Engineer: The target is a 2Fe-2S iron-sulfur cluster-binding protein from Actinomycetes: MGFGEVADGGFEVVLARSAHTVTVTPGESILDALEARGVDAPWMCRSGICGTCETAVIEGDPDHRDNVLSDAERAAGRSIMLCVSRSLSGRLVLDL

The starting design is a 91-residue minibinder: SPEETIRSIRRLHRKVIEFFVEEGRNVMRASSVSEKVEMLRRNIEALKRMKSRYAKKYRGIKEAEPVIELIERDIEVFERLLKIFEEERRQ

Folding the sequences together gives this model.
């Protein structure tokens, strides 16, 4: 019951390469939350069109809000645009 | 659905226009020629990837042709600016 669930206000992102966990609040993007913690991630447009921030998803269910991914790519759930997309699960594990 | 696809293309078109205007402003505001050159290189690379990916995503959809052409035009403008600033930096 609790694995995909997040406390009021957001979801968690686990950075697989560093094993750090970052909480993403409703008022910020994943990219914003990473920047606030000093974690560098690639970005350009911040509006979901360029694909520069695309990041591999190891575990979890993305809530895709970008324009880049095809329907098939969205259904596969293997990547996410950090600048605009969120999570349907309480937790995402990203290849960062 | 065809209606959702058209709405997606219209949304993309607006965002491409906004991206070009904002990044053009950022280039002009940069404090050094070296910064302008690096920003233009990053923008051109991003626009080329966008062109390729959206041409694939919208293959065979005529309504997307104007936005693909817009991206190509944006690339051409930034490439011309890049040459100007690269020459200025060399001096």
């Amino acid at each position: 019951m609790g694995f995909g669930e997040v406390a009021d206000g957001g979801f968690e992102v686990v950075l697989a390469r560093s094993a750090h966990t970052v909480t993403v609040t409703p008022g910020e993007s994943i990219l914003d939350a990473l920047e606030a913690r000093g974690v560098d991630a690639p970005w350009m447009c911040r509006s979901g069109i360029c694909g520069t921030c695309e990041t591999a998803v190891i575990e979890g269910d993305p809530d895709h809000r970008d324009n880049v991914l095809s329907d098939a790519e969205r259904a596969a759930g293997r990547s996410i645009m950090l600048c605009v997309s969120r999570s349907l699960s309480g937790r995402l594990v990203l290849d960062l | 659905s065809p209606e959702e696809t058209i709405r997606s293309i219209r949304r993309l078109h607006r965002k491409v226009i906004e991206f070009f205007v904002e990044e053009g402003r950022n280039v002009m505001r940069a404090s050094s020629v070296s910064e302008k050159v690096e920003m233009l290189r990053r923008n051109i690379e991003a626009l080329k990837r966008m062109k390729s990916r959206y041409a694939k995503k919208y293959r065979g959809i005529k309504e997307a042709e104007p936005v693909i052409e817009l991206i190509e035009r944006d690339i051409e403008v930034f490439e011309r600016l890049l040459k100007i600033f690269e020459e200025e930096r060399r001096q």

Where do they meet?

Analyst: Every structure and binding outcome here is a computer prediction, not a measurement. The binder's first two helices lie across a site made mostly of loops. There the target offers nonpolar surface at M44, C45, I49, C50 and V68, hydrogen-bond partners including S47, N67 and the backbone of L69, and charges at E54, E73 and R74.

Engineer: Each round is compared with the baseline, the best design so far. First is S8E in helix 1, where the serine only grazes target N67. Is it predicted to be affinity-enhancing, affinity-reducing or neutral?

Analyst: Neutral, so the starting design stays. The glutamate forms a salt bridge with target R74, and a backbone hydrogen bond links it to N67. Exposed polar contacts compete with water, which may explain the lack of a gain.

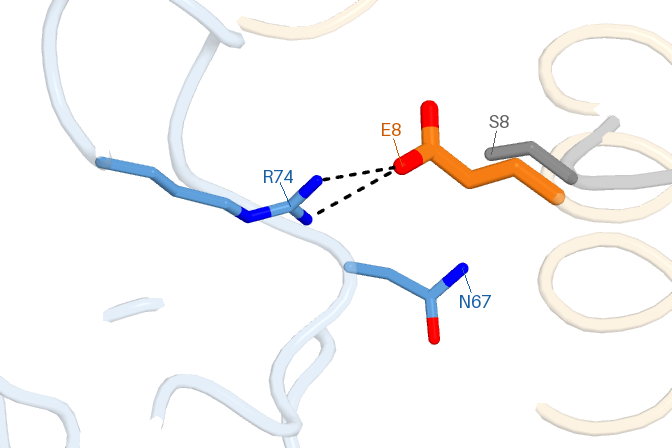
S8E, with the old side chain in gray, the new one in orange, and target N67 and R74 in blue. Throughout, dashed lines are the polar contacts of just the one model drawn; the description keeps to bonds found in a majority of the models.

Engineer: In helix 2, binder Y54 hydrogen-bonds to the backbone of target I49 and rests against I49, N67 and V68. Does Y54N make the modelled binder less effective?

Analyst: Yes, far less, and it is dropped. No reliable bound arrangement emerges. Asparagine is probably too short to replace the ring's packing or reach the same backbone partner.

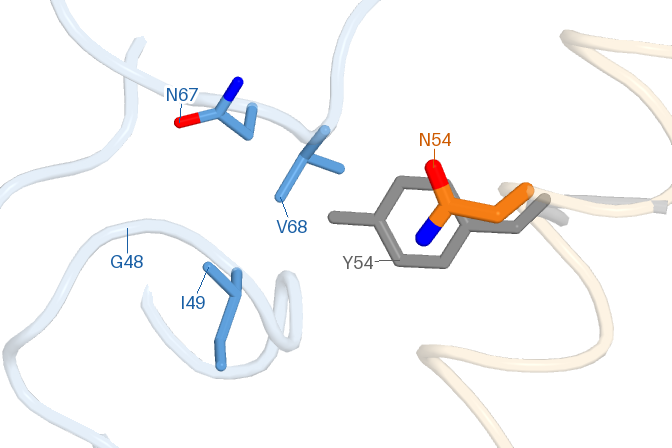
Y54N beside target G48, I49, N67 and V68.

Engineer: R53V, one position earlier, replaces an arginine that forms salt bridges with target E54 and E73 and leans on V68. Is it predicted to bind better or worse than the baseline?

Analyst: Much worse, so arginine stays. Valine still meets target V68, but both salt bridges go. Binder F19 also loses its packing with target M44 and I49, as does binder N43 with M44, suggesting that the charge helps seat the wider interface.

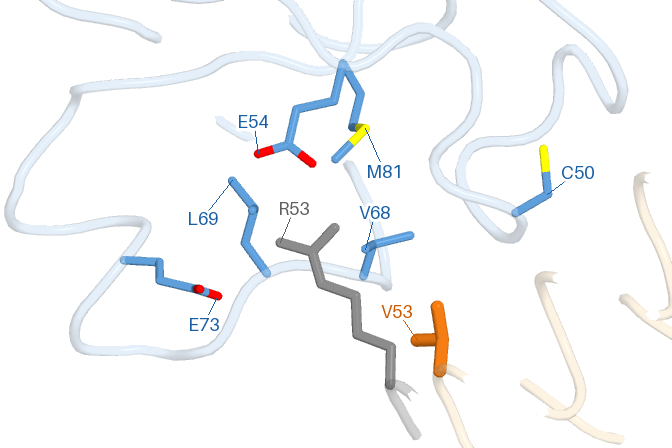
R53V among target C50, E54, V68, L69, E73 and M81.

Engineer: Next come K15E and R42E together. Binder K15, in helix 1, hydrogen-bonds to target N67 and the S47 backbone and lies along I49. Binder R42, in helix 2, contacts target M44. What is the predicted binding consequence?

Analyst: Decline. It is steep, and the pair is rejected. The binder cannot be placed with confidence. Two charge reversals may suit this partly acidic site poorly, and glutamate cannot donate lysine's hydrogen bonds, but the two effects cannot be separated.

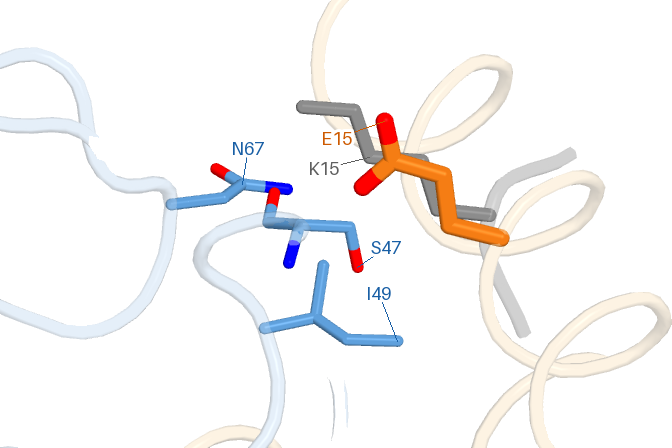
K15E with target S47, I49 and N67.

Engineer: Binder A46, in helix 2, just brushes target M44 and T52. Does A46W make the predicted association less stable?

Analyst: Yes, much less stable, so alanine remains. With no dependable model of the complex, I can only infer that the bulky indole ring needs more room than this spot offers.

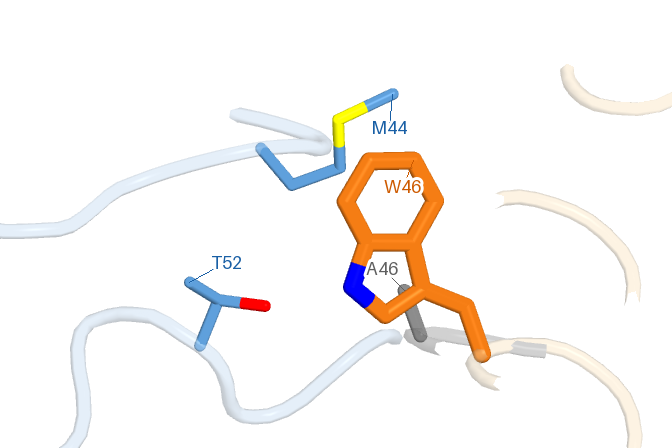
A46W next to target M44 and T52.

Engineer: Further along helix 2, K57 hydrogen-bonds to the backbone of target N67 and L69, though it sits near the like charge of target R74. Is K57V expected to increase affinity?

Analyst: No, a large decrease is expected, and lysine is kept. The variant's placement is uncertain. Valine removes the possible repulsion but cannot make those hydrogen bonds, which apparently matter more.

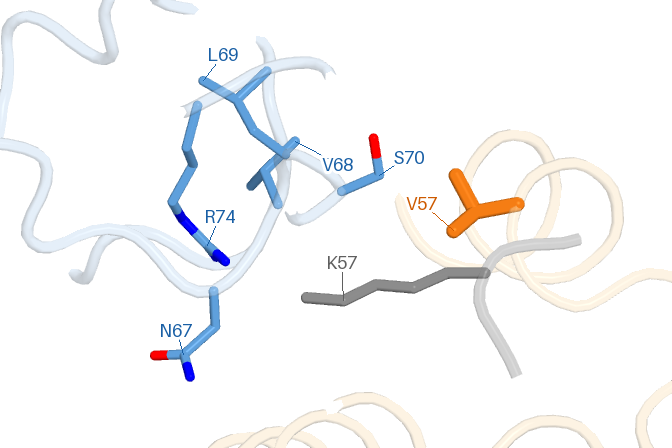
K57V near target N67, V68, L69, S70 and R74.

Engineer: K15R with Y54F changes two binder residues that both contact target I49 and N67, each also hydrogen-bonding to the target backbone. How would you classify the predicted effect on affinity?

Analyst: Strongly affinity-reducing, so neither is adopted. No trustworthy binding geometry appears, although both mutations are conservative. Phenylalanine lacks tyrosine's hydroxyl, and arginine's broad tip may not fit where lysine's does. Either or both could be responsible.

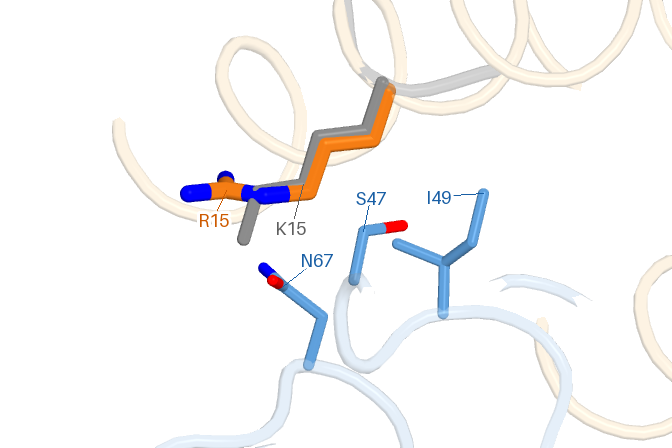
K15R, with the variant laid onto the earlier design's pose, beside target S47, I49 and N67.

Engineer: Now take N43L and R53K, both in helix 2. The asparagine rests on target M44, and the arginine pairs with target E54 and E73 while touching V68. Is the binder predicted to become less effective?

Analyst: No, about equally effective, and the baseline stands. Leucine keeps the contact with target M44, while lysine keeps V68 and the E73 salt bridge but lacks the one to E54. A long, positive side chain may be enough, though leucine could be offsetting a loss.

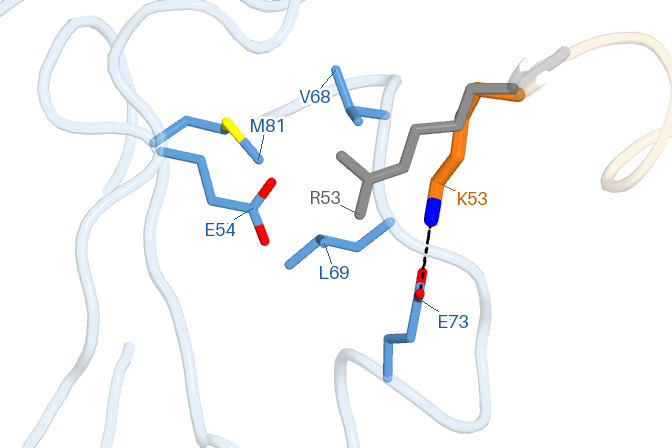
R53K among target E54, V68, L69, E73 and M81.

Engineer: E23D shortens a helix 1 residue that scarcely reaches target M44. It comes with Y54A, which removes the ring lying against target I49, N67 and V68. Is modelled binding better or worse?

Analyst: Far worse, and both are discarded. The complex is too uncertain to assign contacts. Losing the tyrosine is the likelier cause, given Y54N, but E23D is not tested alone.

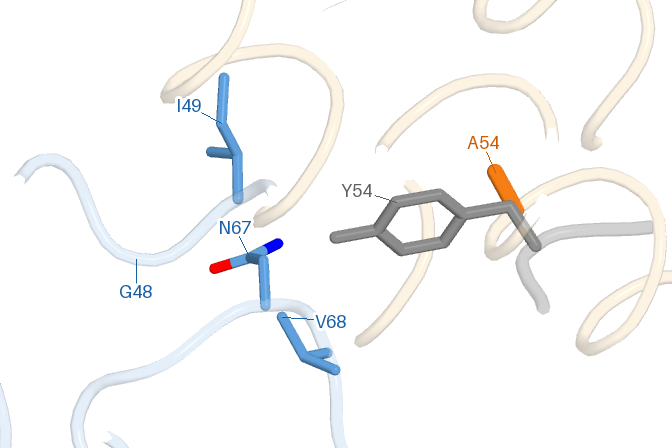
Y54A beside target G48, I49, N67 and V68.

Engineer: R11D reverses a charge in helix 1, where the arginine makes only glancing contact with target N67. Give me a verdict on the predicted effect on binding.

Analyst: Improvement. R11D joins the baseline. The aspartate hydrogen-bonds to target N67, so a short acceptor seems better matched to this spot than a long, flexible donor.

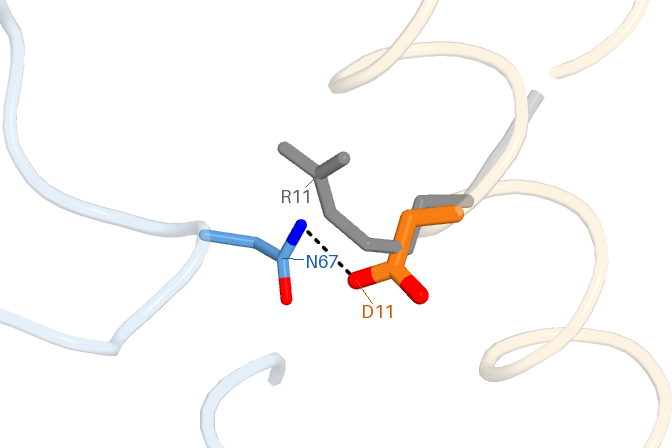
R11D with target N67.

Engineer: Binder S31 lies in a loop and has no lasting contact with the target. Does S31G destabilize the modelled association?

Analyst: No, predicted stability is about the same, and serine stays. Glycine does not engage the target either, which fits a position outside the interface.

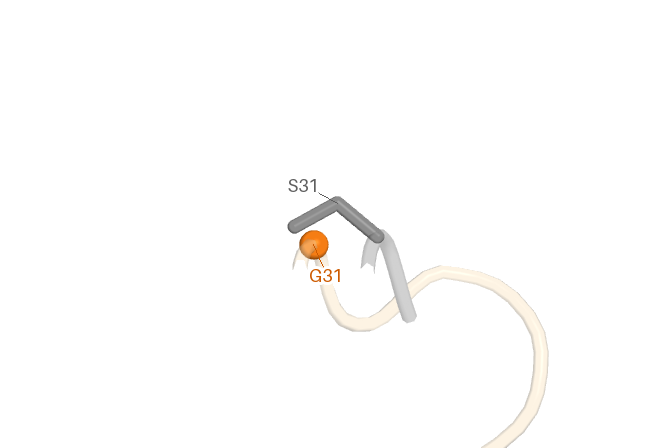
S31G, with no target residue near enough to draw.

Engineer: Binder Y58, in helix 2, only skims target N67. Should we expect Y58D to raise affinity?

Analyst: No, a decrease is expected, so it is set aside. The aspartate holds no consistent target contact. Binder D11 loses its hydrogen bond to target N67, and binder Y54 its packing against target I49 and N67. Binder L12 and K57 gain contacts with target N67 and V68, respectively. Y58 may help position its neighbors despite touching little itself.

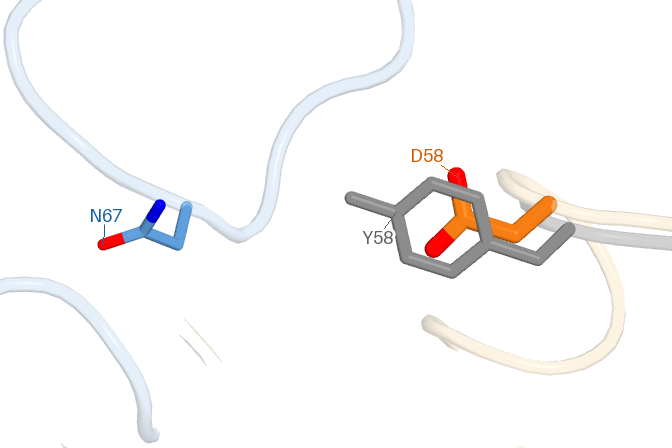
Y58D near target N67.

Engineer: R53V returns, now on the baseline carrying D11. The arginine again bridges to target E54 and E73 and contacts V68. Is the prediction affinity-enhancing, affinity-reducing or neutral?

Analyst: Affinity-reducing by a wide margin, so arginine is retained. Valine hardly reaches target V68. Binder F19, N43 and K57 lose packing with target I49, M44 and L69, respectively. In both backgrounds, this position seems to need reach and positive charge.

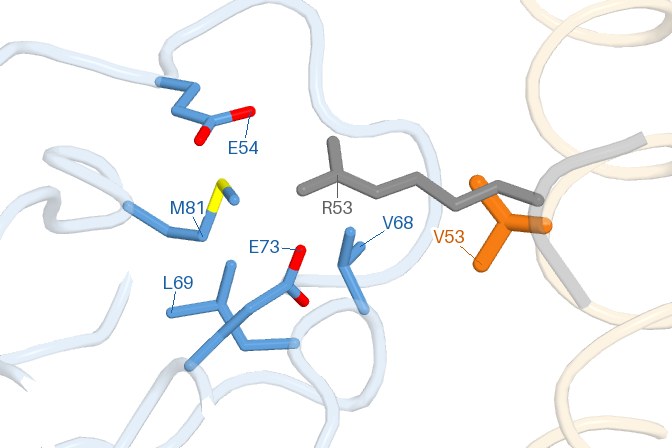
R53V with target E54, V68, L69, E73 and M81.

Engineer: This round combines S8E and A46V. In the baseline, the serine lightly touches target N67 and the alanine sits against target M44. Does the pair make the binder less effective in the predictions?

Analyst: No, more effective, and both join D11 in the baseline. The glutamate forms a salt bridge with target R74, and the valine contacts target C50 as well as M44. Valine plausibly fills a space too small for tryptophan. S8E alone is neutral on the starting design, but that background lacks D11, so neither mutation can take sole credit.

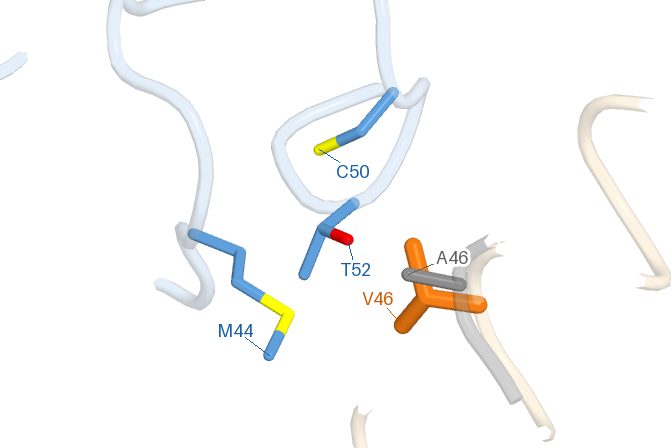
A46V beside target M44, C50 and T52.

Engineer: Binder S52 is in helix 2 but makes no regular contact with the target. Is S52T expected to bind better or worse than the new baseline?

Analyst: Neither; it is about the same and is not carried forward. Threonine also finds no stable partner, so its extra methyl group probably adds nothing to the interface.

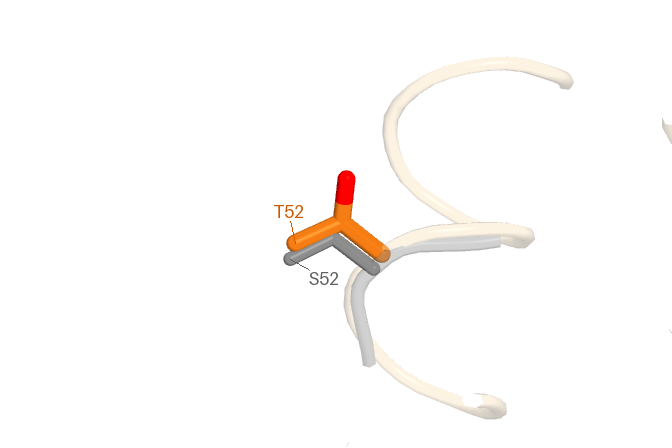
S52T, with no target residue close enough to show.

Engineer: E35A removes a charge early in helix 2, from a residue with no persistent target contact. What is the computed effect on binding?

Analyst: None. The baseline is unchanged. Alanine likewise stays off the target, suggesting that this charge matters little for recognition.

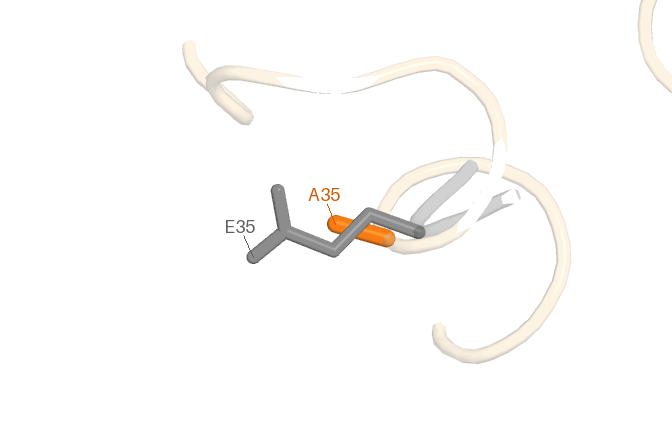
E35A, with no target residue within drawing range.

Engineer: Consider K15P with R53I. The lysine engages target S47, I49 and N67, and the arginine engages target E54, E73 and V68. Is the association predicted to be less stable?

Analyst: Yes, far less, and neither is kept. Proline still touches target I49 and isoleucine V68, but the hydrogen bonds and salt bridges at those positions disappear. Binder D11, F19 and N43 also lose contacts, while binder L12 gains one with target N67 and binder R49 hydrogen-bonds to the target C50 backbone. The polar losses are a plausible cause, and proline may distort helix 1, but each mutation's share is unknown.

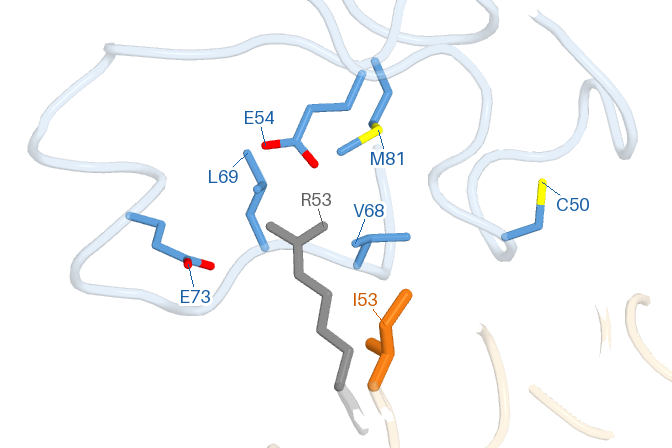
R53I among target C50, E54, V68, L69, E73 and M81.

Engineer: R29S in helix 1 and R59A in a loop remove two arginines, neither in sustained contact with the target. Is an increase in affinity expected?

Analyst: No, essentially no change is expected, so the baseline holds. Neither replacement engages the target, and these charges probably lie too far from the site to matter.

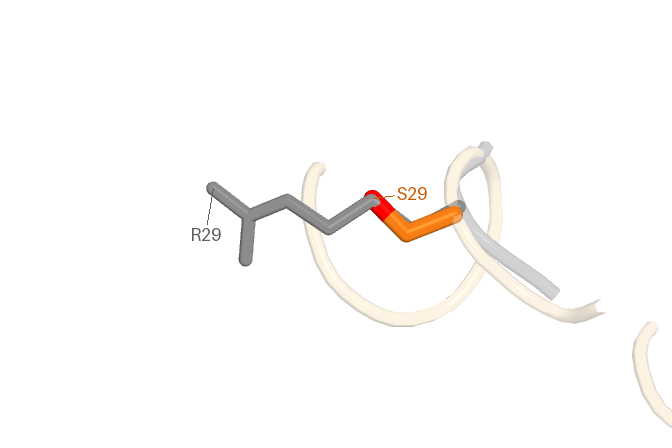
R29S, with no target residue near enough to appear.

Engineer: Y54L puts leucine in place of the tyrosine that hydrogen-bonds to the target I49 backbone and nestles against I49, N67 and V68. How do you classify its predicted effect?

Analyst: Sharply affinity-reducing, so tyrosine stays. Leucine merely grazes target N67. Binder D11 and K57 lose their hydrogen bonds to that residue, and K57 also comes off target S70. Hydrophobicity alone seems unable to replace the ring and its hydroxyl.

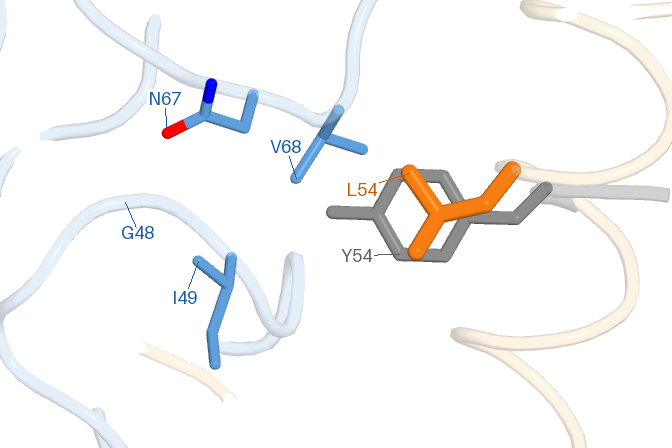
Y54L beside target G48, I49, N67 and V68.

Engineer: Which design comes out best overall?

Analyst: The one carrying S8E, R11D and A46V. It is predicted to bind far better than the start, and its interface is modelled with confidence. Its sequence is: SPEETIREIRDLHRKVIEFFVEEGRNVMRASSVSEKVEMLRRNIEVLKRMKSRYAKKYRGIKEAEPVIELIERDIEVFERLLKIFEEERRQ

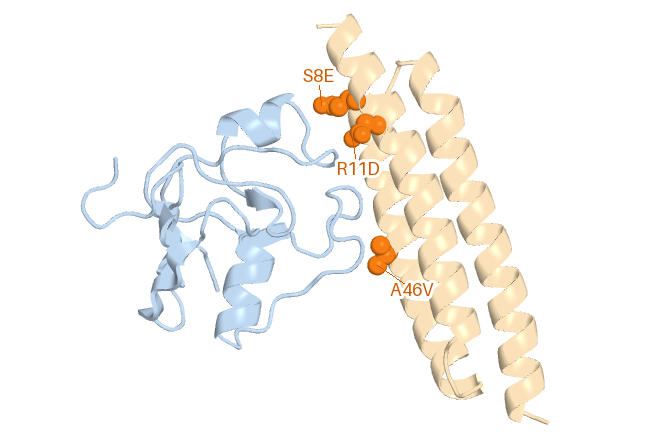
The whole final complex, with the target in pale blue, the binder in pale orange, and the side chains that differ from the start as orange spheres.

Engineer: So what does this target want from a binder?

Analyst: The predictions favor three anchors on binder helix 2. Tyrosine at 54 supplies packing and a hydrogen bond to the target I49 backbone. A long, positive side chain at 53 reaches target E73 and, with arginine, E54. Lysine at 57 bonds to the target backbone at N67 and L69. Binder K15 also looks worth keeping, though it only ever changes alongside another residue. Binder L12, F19 and M50 cover the target's nonpolar patch around I49, but no alternatives are tested.

Around that core, the predictions favor aspartate at binder position 11, facing target N67, and the combination of glutamate at 8, facing target R74, with valine at 46, against target M44 and C50. They disfavor tryptophan's bulk at binder position 46, short nonpolar residues at 53 or 57, every tested replacement of Y54, and aspartate at 58. The mutations away from the interface leave predicted binding about where it is.